# Designing a nanobody against ChaB

The target is the cation transport regulator ChaB: MNVPYQIPGRAPDEDRSQNVSSYWRERFTEEPYYTEGDRYEDYESAYLVGHEARIRENARAYDQVEAELHRDWEAKRGTDGLSWSKARHAVKRAWENAADFVSGDSKPKP

The starting nanobody, numbered sequentially along the chain: QVQLQESGGGLVQAGGSLRLSCAASGSISSNADMGWYRQAPGKQREFVAISYGGRTVYAGSVKGRFTISRDNAKNTVYLQMNSLEPEDTAVYYCNVDVDYREYWGQGTQVTVSA

The predicted pose of the binder on its target:
């Protein structure tokens, strides 16, 4: 019953961003694109981008949106962000994982 | 290991054209990401173009003037640069991502004179 699909204590966008970041911080080292020595801080924005893009997008598949995400990434990554070739793996994984949040599942699983 | 060999840079007058090549040696799959970045003196390296998954993507500043292409049989990516402007002056770097590993070439200088 009682809220198996809800994320408790969630205020709007701020809590969602914190939960997304907490989820990936605990798991990013298990991903195939992880390289020994990578820091979570280098990946965090990619995970947020992928998750938030999925939340905003209802109808199009990732392949139809990826070029837009790439342009946004290069415009925003600043002086020290990951190249798209590296970041796109994390963006895509977070997009796929976010489907559970859109469908109402309480937490996505890898 | 993957080794990258860029070629095709040089000096050209504004309005001219150059074609860059980057050949990857070693074992790579046809699914590798292959692309180009550039760095002007005193500026950060910026994205130019990439080919991956059957698609191509361009930075806004070069769209319509530059064309990326690849020959998967030769593990080579090309950048055709037309209508060159002095702002295109930079070292151009080949970038390849194979099996989640990123490789960079040594760079080739492109200088566009007014």
């Amino acid at each position: 019953m009682n809220v198996p699909y809800q994320i408790p204590g969630r205020a709007p966008d701020e809590d969602r961003s914190q939960n997304v970041s907490s989820y990936w911080r605990e798991r990013f080292t298990e991903e195939p694109y992880y390289t020994e020595g990578d820091r979570y801080e280098d990946y965090e924005s990619a995970y947020l981008v992928g998750h938030e893009a999925r939340i905003r997008e209802n109808a199009r598949a990732y392949d139809q949106v990826e070029a837009e995400l790439h342009r946004d990434w290069e415009a925003k990554r600043g002086t020290d962000g990951l190249s798209w070739s590296k970041a796109r793996h994390a963006v895509k994984r977070a997009w796929e994982n976010a489907a559970d949040f859109v469908s109402g599942d309480s937490k996505p699983k890898p | 290991q993957v080794q990258l060999q860029e070629s095709g840079g040089g000096l050209v007058q504004a309005g001219g054209s150059l074609r860059l090549s980057c050949a990857a040696s070693g074992s790579i799959s046809s699914n590798a990401d292959m692309g180009w970045y550039r760095q002007a003196p005193g500026k950060q390296r910026e994205f130019v173009a990439i080919s991956y998954g059957g698609r191509t993507v361009y930075a806004g500043s070069v769209k319509g003037r530059f064309t990326i292409s690849r020959d998967n049989a030769k593990n080579t990516v090309y950048l055709q640069m037309n209508s060159l402007e002095p702002e295109d002056t930079a070292v151009y770097y080949c970038n390849v991502d194979v099996d989640y590993r990123e490789y960079w070439g040594q760079g080739t200088q492109v200088t566009v004179s007014a």

All structures and outcomes here come from a structure prediction model, and real binding may differ.

## 1. What does I50P/Y100K do to the starting design?

The binder's I50, in CDR2, rests against the target's H70, while Y100, in CDR3, lies against the target's P32, Y33 and H89. The variant ranks far worse, and no reliable binding pose emerges. Proline may distort the CDR2 strand, and lysine lacks a flat face for those target rings. Either could be responsible.

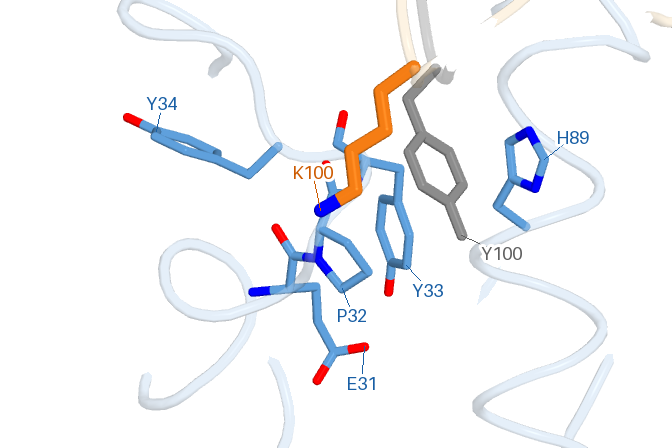
Y100K, overlaid on the earlier pose near the target's P32, Y33 and H89, with the old side chain gray, the new one orange and target residues blue. In every panel, a dashed line is a polar contact in that particular model; the discussion ignores those that don't recur across predictions.

## 2. How does V57N/D97N compare?

V57 in CDR2 touches the target's H70, and D97 in CDR3 sits against the target's S85. Predicted binding is essentially unchanged, so the starting design remains the running best. N57 adds a hydrogen bond to H70 and N97 keeps the S85 contact, but together they bring no net gain.

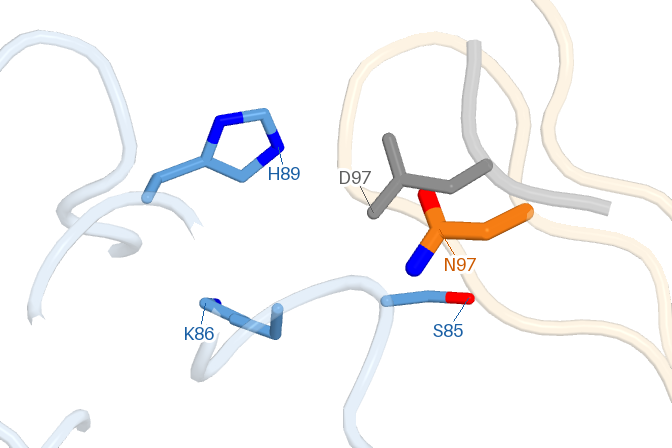
D97N beside the target's S85, K86 and H89.

## 3. What happens with Y52R/E102A?

Y52 in CDR2 nestles among the target's E66, W84 and R88, hydrogen bonding to E66 and W84. E102 in CDR3 hydrogen bonds to the target's S83. This pair is predicted to impair binding severely, leaving the pose uncertain. Arginine would put positive charge near R88, and alanine's side chain cannot hydrogen bond, so both are plausible causes.

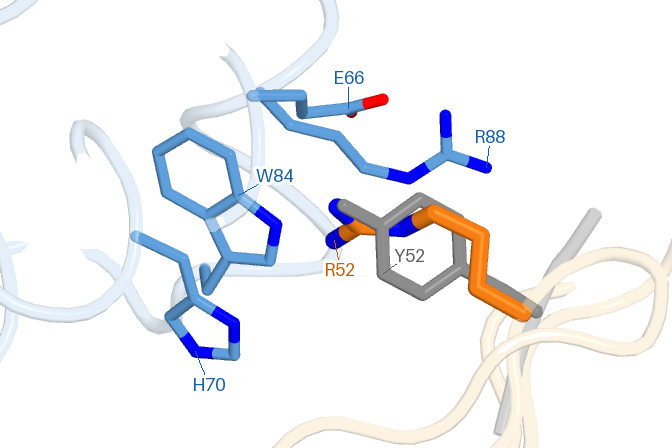
Y52R, overlaid on the earlier pose, with the target's E66, W84 and R88.

## 4. And V57N/Y100L?

The binder's V57 again starts against the target's H70, and Y100 against the target's P32, Y33 and H89. The result ranks far worse, with no convincing placement on ChaB. Since V57N was tolerated in step 2, suspicion falls on leucine, which is hydrophobic but may not replace an aromatic ring.

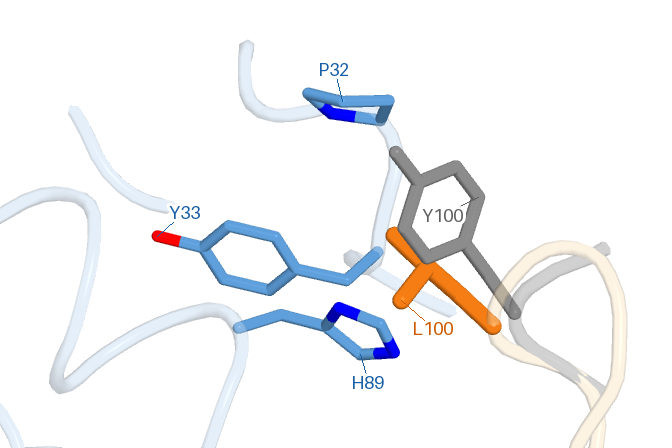
Y100L, overlaid on the earlier pose, near the target's P32, Y33 and H89.

## 5. What comes of G53D/V57N?

Both sites are in CDR2: G53 has no stable contact with ChaB, and V57 leans on the target's H70. The variant is predicted to bind better and becomes the running best. D53 forms a salt bridge with the target's R88, and N57 hydrogen bonds to H70. The new charge pair is the likelier source of the gain, given step 2, though G53D is never tested alone.

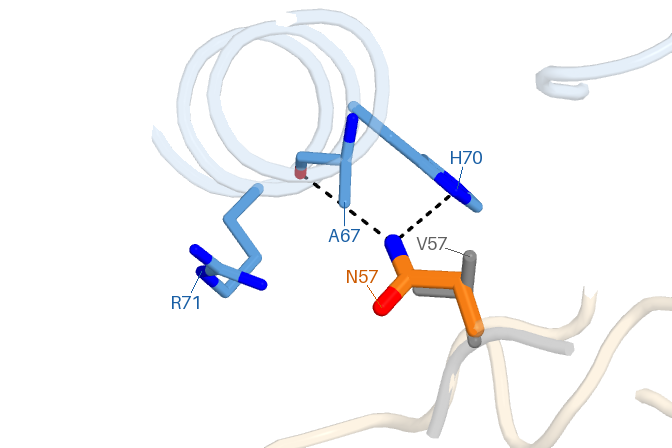
V57N with the target's A67, H70 and R71.

## 6. Where does Y52W/N57I lead?

In the running best, Y52 bridges the target's E66, W84 and R88, and N57 hydrogen bonds to the target's H70. The design ranks worse. W52 still hydrogen bonds to E66 and now touches H70, but loses W84 and R88. I57 lies against the target's A67 and H70 without a hydrogen bond. Extra hydrophobic bulk apparently does not repay the lost contacts.

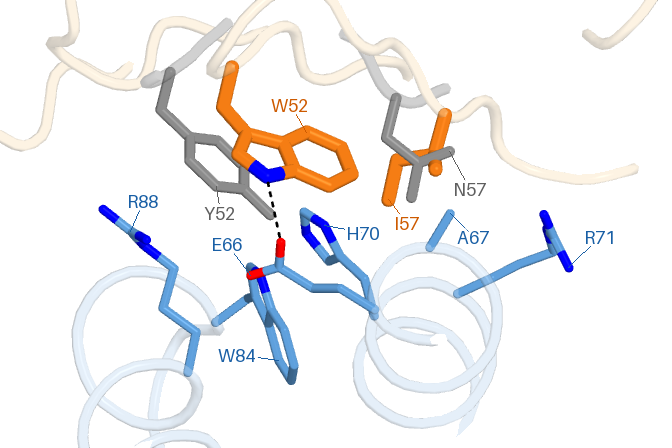
Y52W/N57I among the target's E66, A67, H70, W84 and R88.

## 7. How does N57K/D97N fare?

The binder's N57 holds the hydrogen bond to the target's H70, and D97 touches the target's S85. Binding is predicted to be far worse, and the model cannot settle on a pose. D97N was tolerated in step 2, which points toward lysine: its long, positive side chain may sit poorly by H70 and the target's neighboring R71.

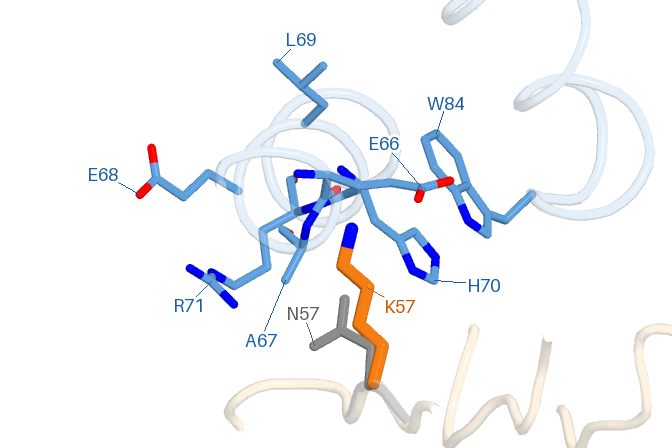
N57K, overlaid on the earlier pose, near the target's A67, H70 and R71.

## 8. What is the effect of A32S/R55K?

A32 in CDR1 makes no lasting contact with the target, while R55 in CDR2 forms salt bridges with the target's D63 and E66. The pair is predicted to improve binding, and both substitutions join the running best. K55 keeps the same salt bridges and S32 still has no regular partner, so the contacts do not explain the gain.

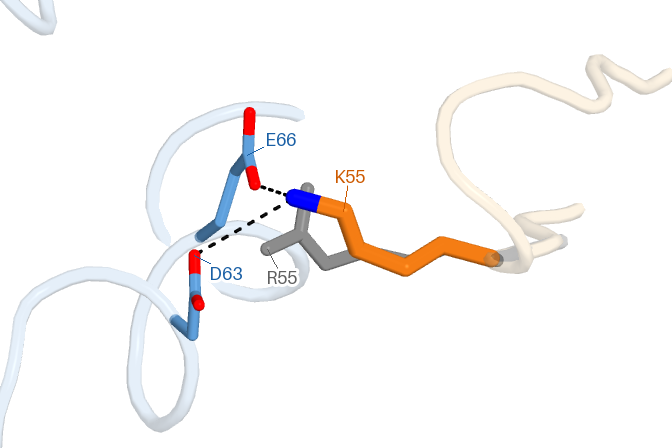
R55K with the target's D63 and E66.

## 9. What about D97N/E102D?

In CDR3, D97 sits against the target's S85 and E102 hydrogen bonds to the target's S83. This design ranks better and takes over as the running best. Both contacts survive. Elsewhere, the binder's I50 gains contact with the target's W84, while K55 lets go of the target's D63. The shorter aspartate may let the nanobody settle closer to W84, although N97 could also contribute.

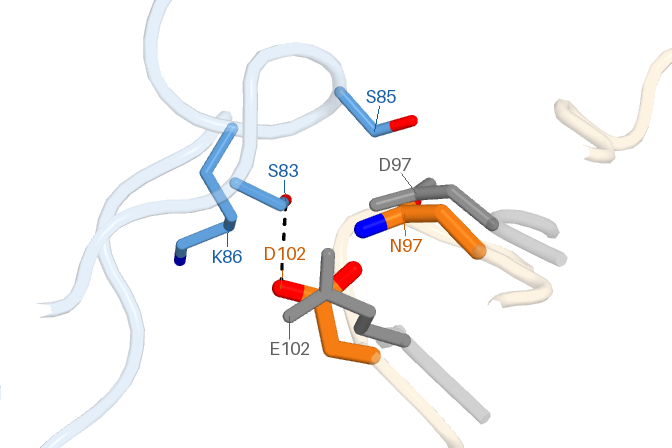
D97N/E102D beside the target's S83, S85 and K86.

## 10. How does the design respond to D33Y/Y100V?

The binder's D33, in CDR1, hydrogen bonds to the target's S85 and forms a salt bridge with R88. The binder's Y100 covers the target's P32, Y33 and H89. The substitutions are predicted to impair binding greatly, and no dependable pose remains. Removing a charge pair and a broad ring together probably weakens separate anchors at once.

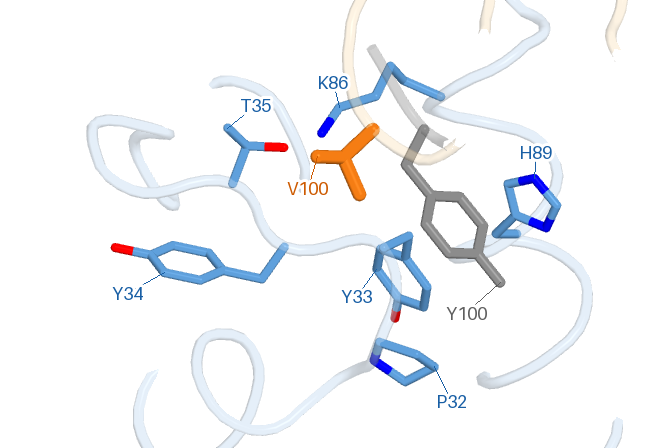
Y100V, overlaid on the earlier pose, near the target's P32, Y33 and H89.

## 11. Is D33A/Y100V any different?

The same contacts are in play: the binder's D33 with the target's S85 and R88, and Y100 with the target's P32, Y33 and H89. It too ranks far worse, without a trustworthy pose. Alanine is small, so crowding at binder position 33 cannot explain both results. The missing acid, the shared valine, or both could.

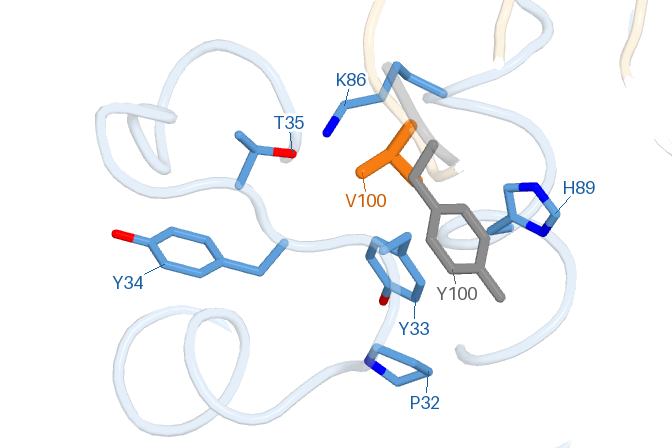
Y100V, overlaid on the earlier pose, with the target's P32, Y33, K86 and H89.

## 12. What does Y52V/N97D bring?

The binder's Y52 spans the target's E66, W84 and R88, and N97 touches the target's S85. Predicted binding is much worse, with the nanobody's position unresolved. Aspartate at 97 was compatible with the pose in earlier designs, making valine the stronger suspect. It has neither tyrosine's reach nor its hydroxyl.

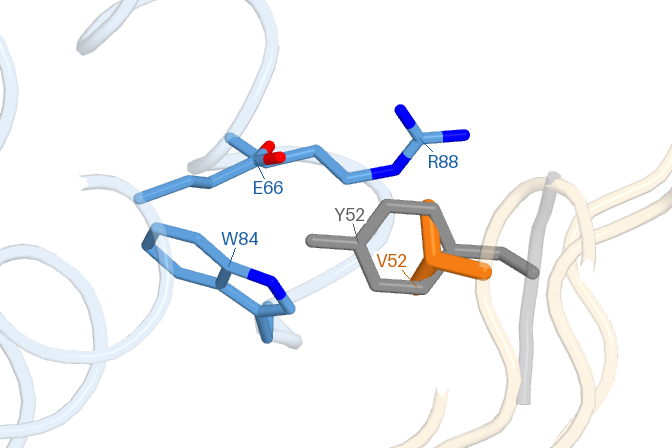
Y52V, overlaid on the earlier pose, among the target's E66, W84 and R88.

## 13. How does Y100R/D102E play out?

In CDR3, Y100 rests on the target's P32, Y33 and H89, and D102 hydrogen bonds to the target's S83. The variant ranks far worse. R100 keeps Y33 and hydrogen bonds to the target's Y34 backbone, but gives up P32 and H89. E102 still reaches S83, yet the binder's I50 and Y37 lose their hold on the target's W84. New links to the target, from Y37 to E74 and K55 to D63, apparently do not compensate.

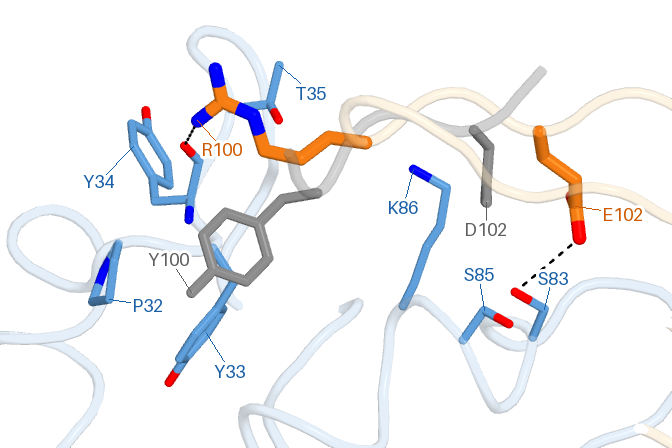
Y100R/D102E with the target's P32, Y33, Y34 and S83.

## 14. What follows from N57V/D102E?

The binder's N57 touches the target's A67 and hydrogen bonds to H70, while D102 bonds to the target's S83. Restoring these starting residues is predicted to impair binding substantially. V57 merely touches H70. E102 hydrogen bonds to both S83 and the target's S85, but the binder's D33 loses its S85 bond and I50 leaves the target's W84. The longer acid may shift the fit, though losing N57 may matter too.

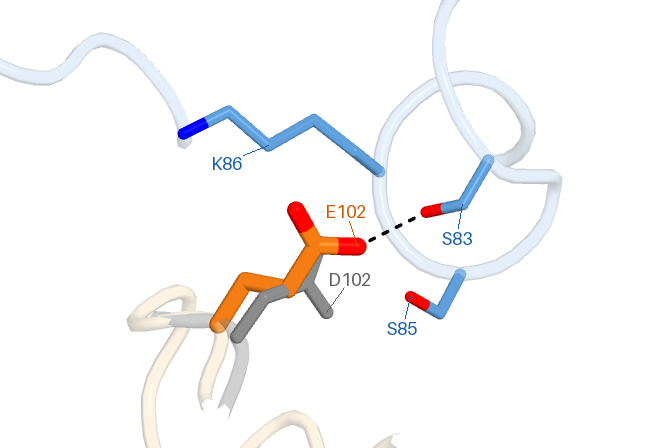
D102E near the target's S83, S85 and K86.

## 15. Where does N95S/Y100H land?

N95 in CDR3 only grazes the target's S83 and S85, whereas Y100 sits against the target's P32, Y33 and H89. The design is predicted to bind worse. S95 has no persistent contact, and H100 keeps Y33 and H89 but misses P32. The binder's Y37 and I50 lose the target's W84, although K55 and N57 pick up the target's D63 and R71, respectively. The drop is milder than in other variants lacking Y100, suggesting that a smaller aromatic ring is a partial substitute.

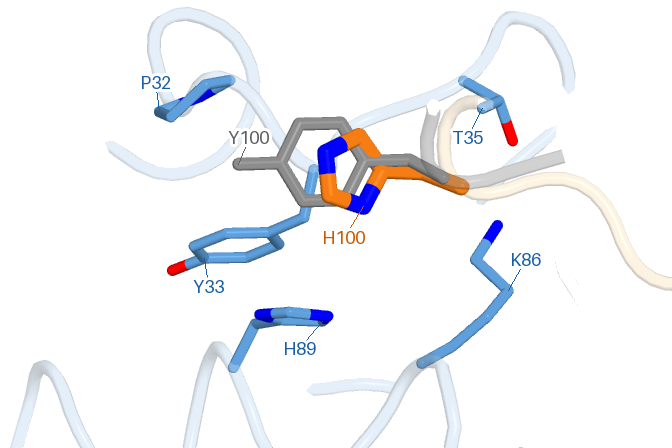
Y100H with the target's P32, Y33 and H89.

## 16. What does K55T/D102E change?

The binder's K55 forms a salt bridge with the target's E66, and D102 hydrogen bonds to the target's S83. This combination ranks far worse. T55, short and uncharged, finds no stable partner. E102 bonds to the target's S83 and S85, and the binder's I50 again loses the target's W84. That loss accompanies every return to glutamate, hinting that length matters here, but the missing salt bridge could be costly as well.

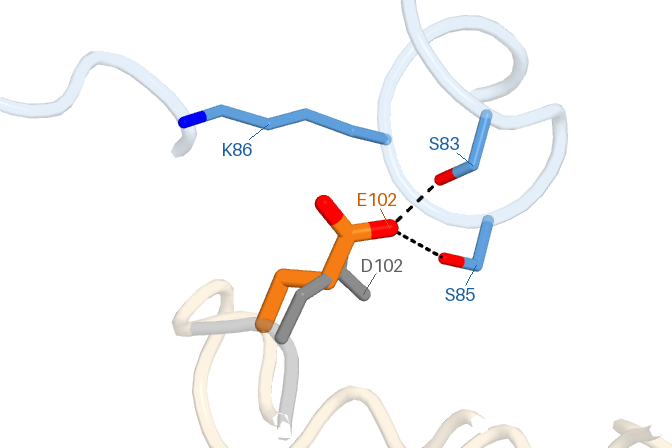
D102E alongside the target's S83, S85 and K86.

## 17. What is the effect of Y52E/Y100L?

The binder's Y52 engages the target's E66, W84 and R88, and Y100 the target's P32, Y33 and H89. The variant is predicted to bind far worse, and no credible pose is found. Both aromatic rings are gone, and glutamate would bring a negative charge close to E66. Their separate costs cannot be told apart.

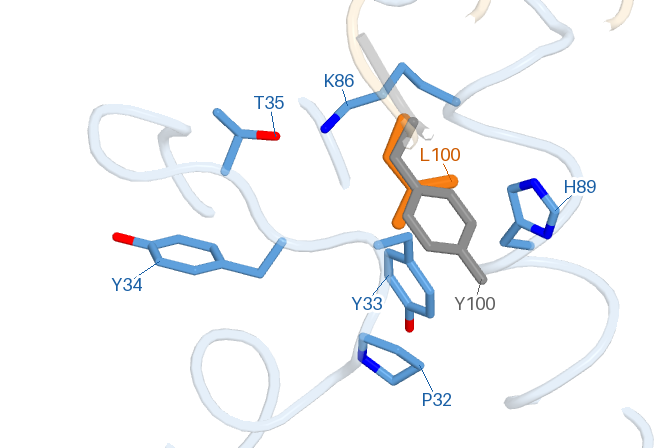
Y100L, overlaid on the earlier pose, beside the target's P32, Y33 and H89.

## The overall best, and what ChaB wants

The best design comes from step 9 and carries A32S/G53D/R55K/V57N/D97N/E102D. It ranks far better than the start, with a confidently predicted interface.

Its sequence: QVQLQESGGGLVQAGGSLRLSCAASGSISSNSDMGWYRQAPGKQREFVAISYDGKTNYAGSVKGRFTISRDNAKNTVYLQMNSLEPEDTAVYYCNVNVDYRDYWGQGTQVTVSA

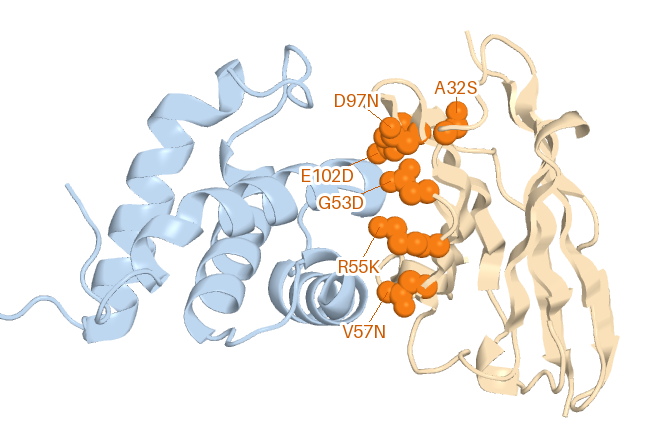
The final complex, with the target pale blue, the binder pale orange and side chains that differ from the start as orange spheres.

The predictions favor tyrosine at binder positions 52 and 100. Y52 combines packing and hydrogen bonds at the target's E66, W84 and R88, while Y100 covers the target's P32, Y33 and H89. Every variant replacing either ranks worse, though each also carries a second substitution. Those keeping an aromatic ring suffer less than those with aliphatic or charged replacements.

Around these anchors, the model prefers complementary charges: the binder's D33 and D53 for the target's R88, and K55 for the target's E66. Short polar side chains suit the other sites, with N57 at the target's H70, N97 at S85 and D102 at S83. The binder's I50 and framework Y37 meet the target's W84, while framework F47 lies on the target's H70 and E74, and Q44 on T79.

On these predictions, it is best to avoid removing either tyrosine, neutralizing binder positions 33 or 55, placing proline at 50 or lysine at 57, or lengthening D102 to glutamate. Added hydrogen bonds seem to be worth little when the existing packing is lost.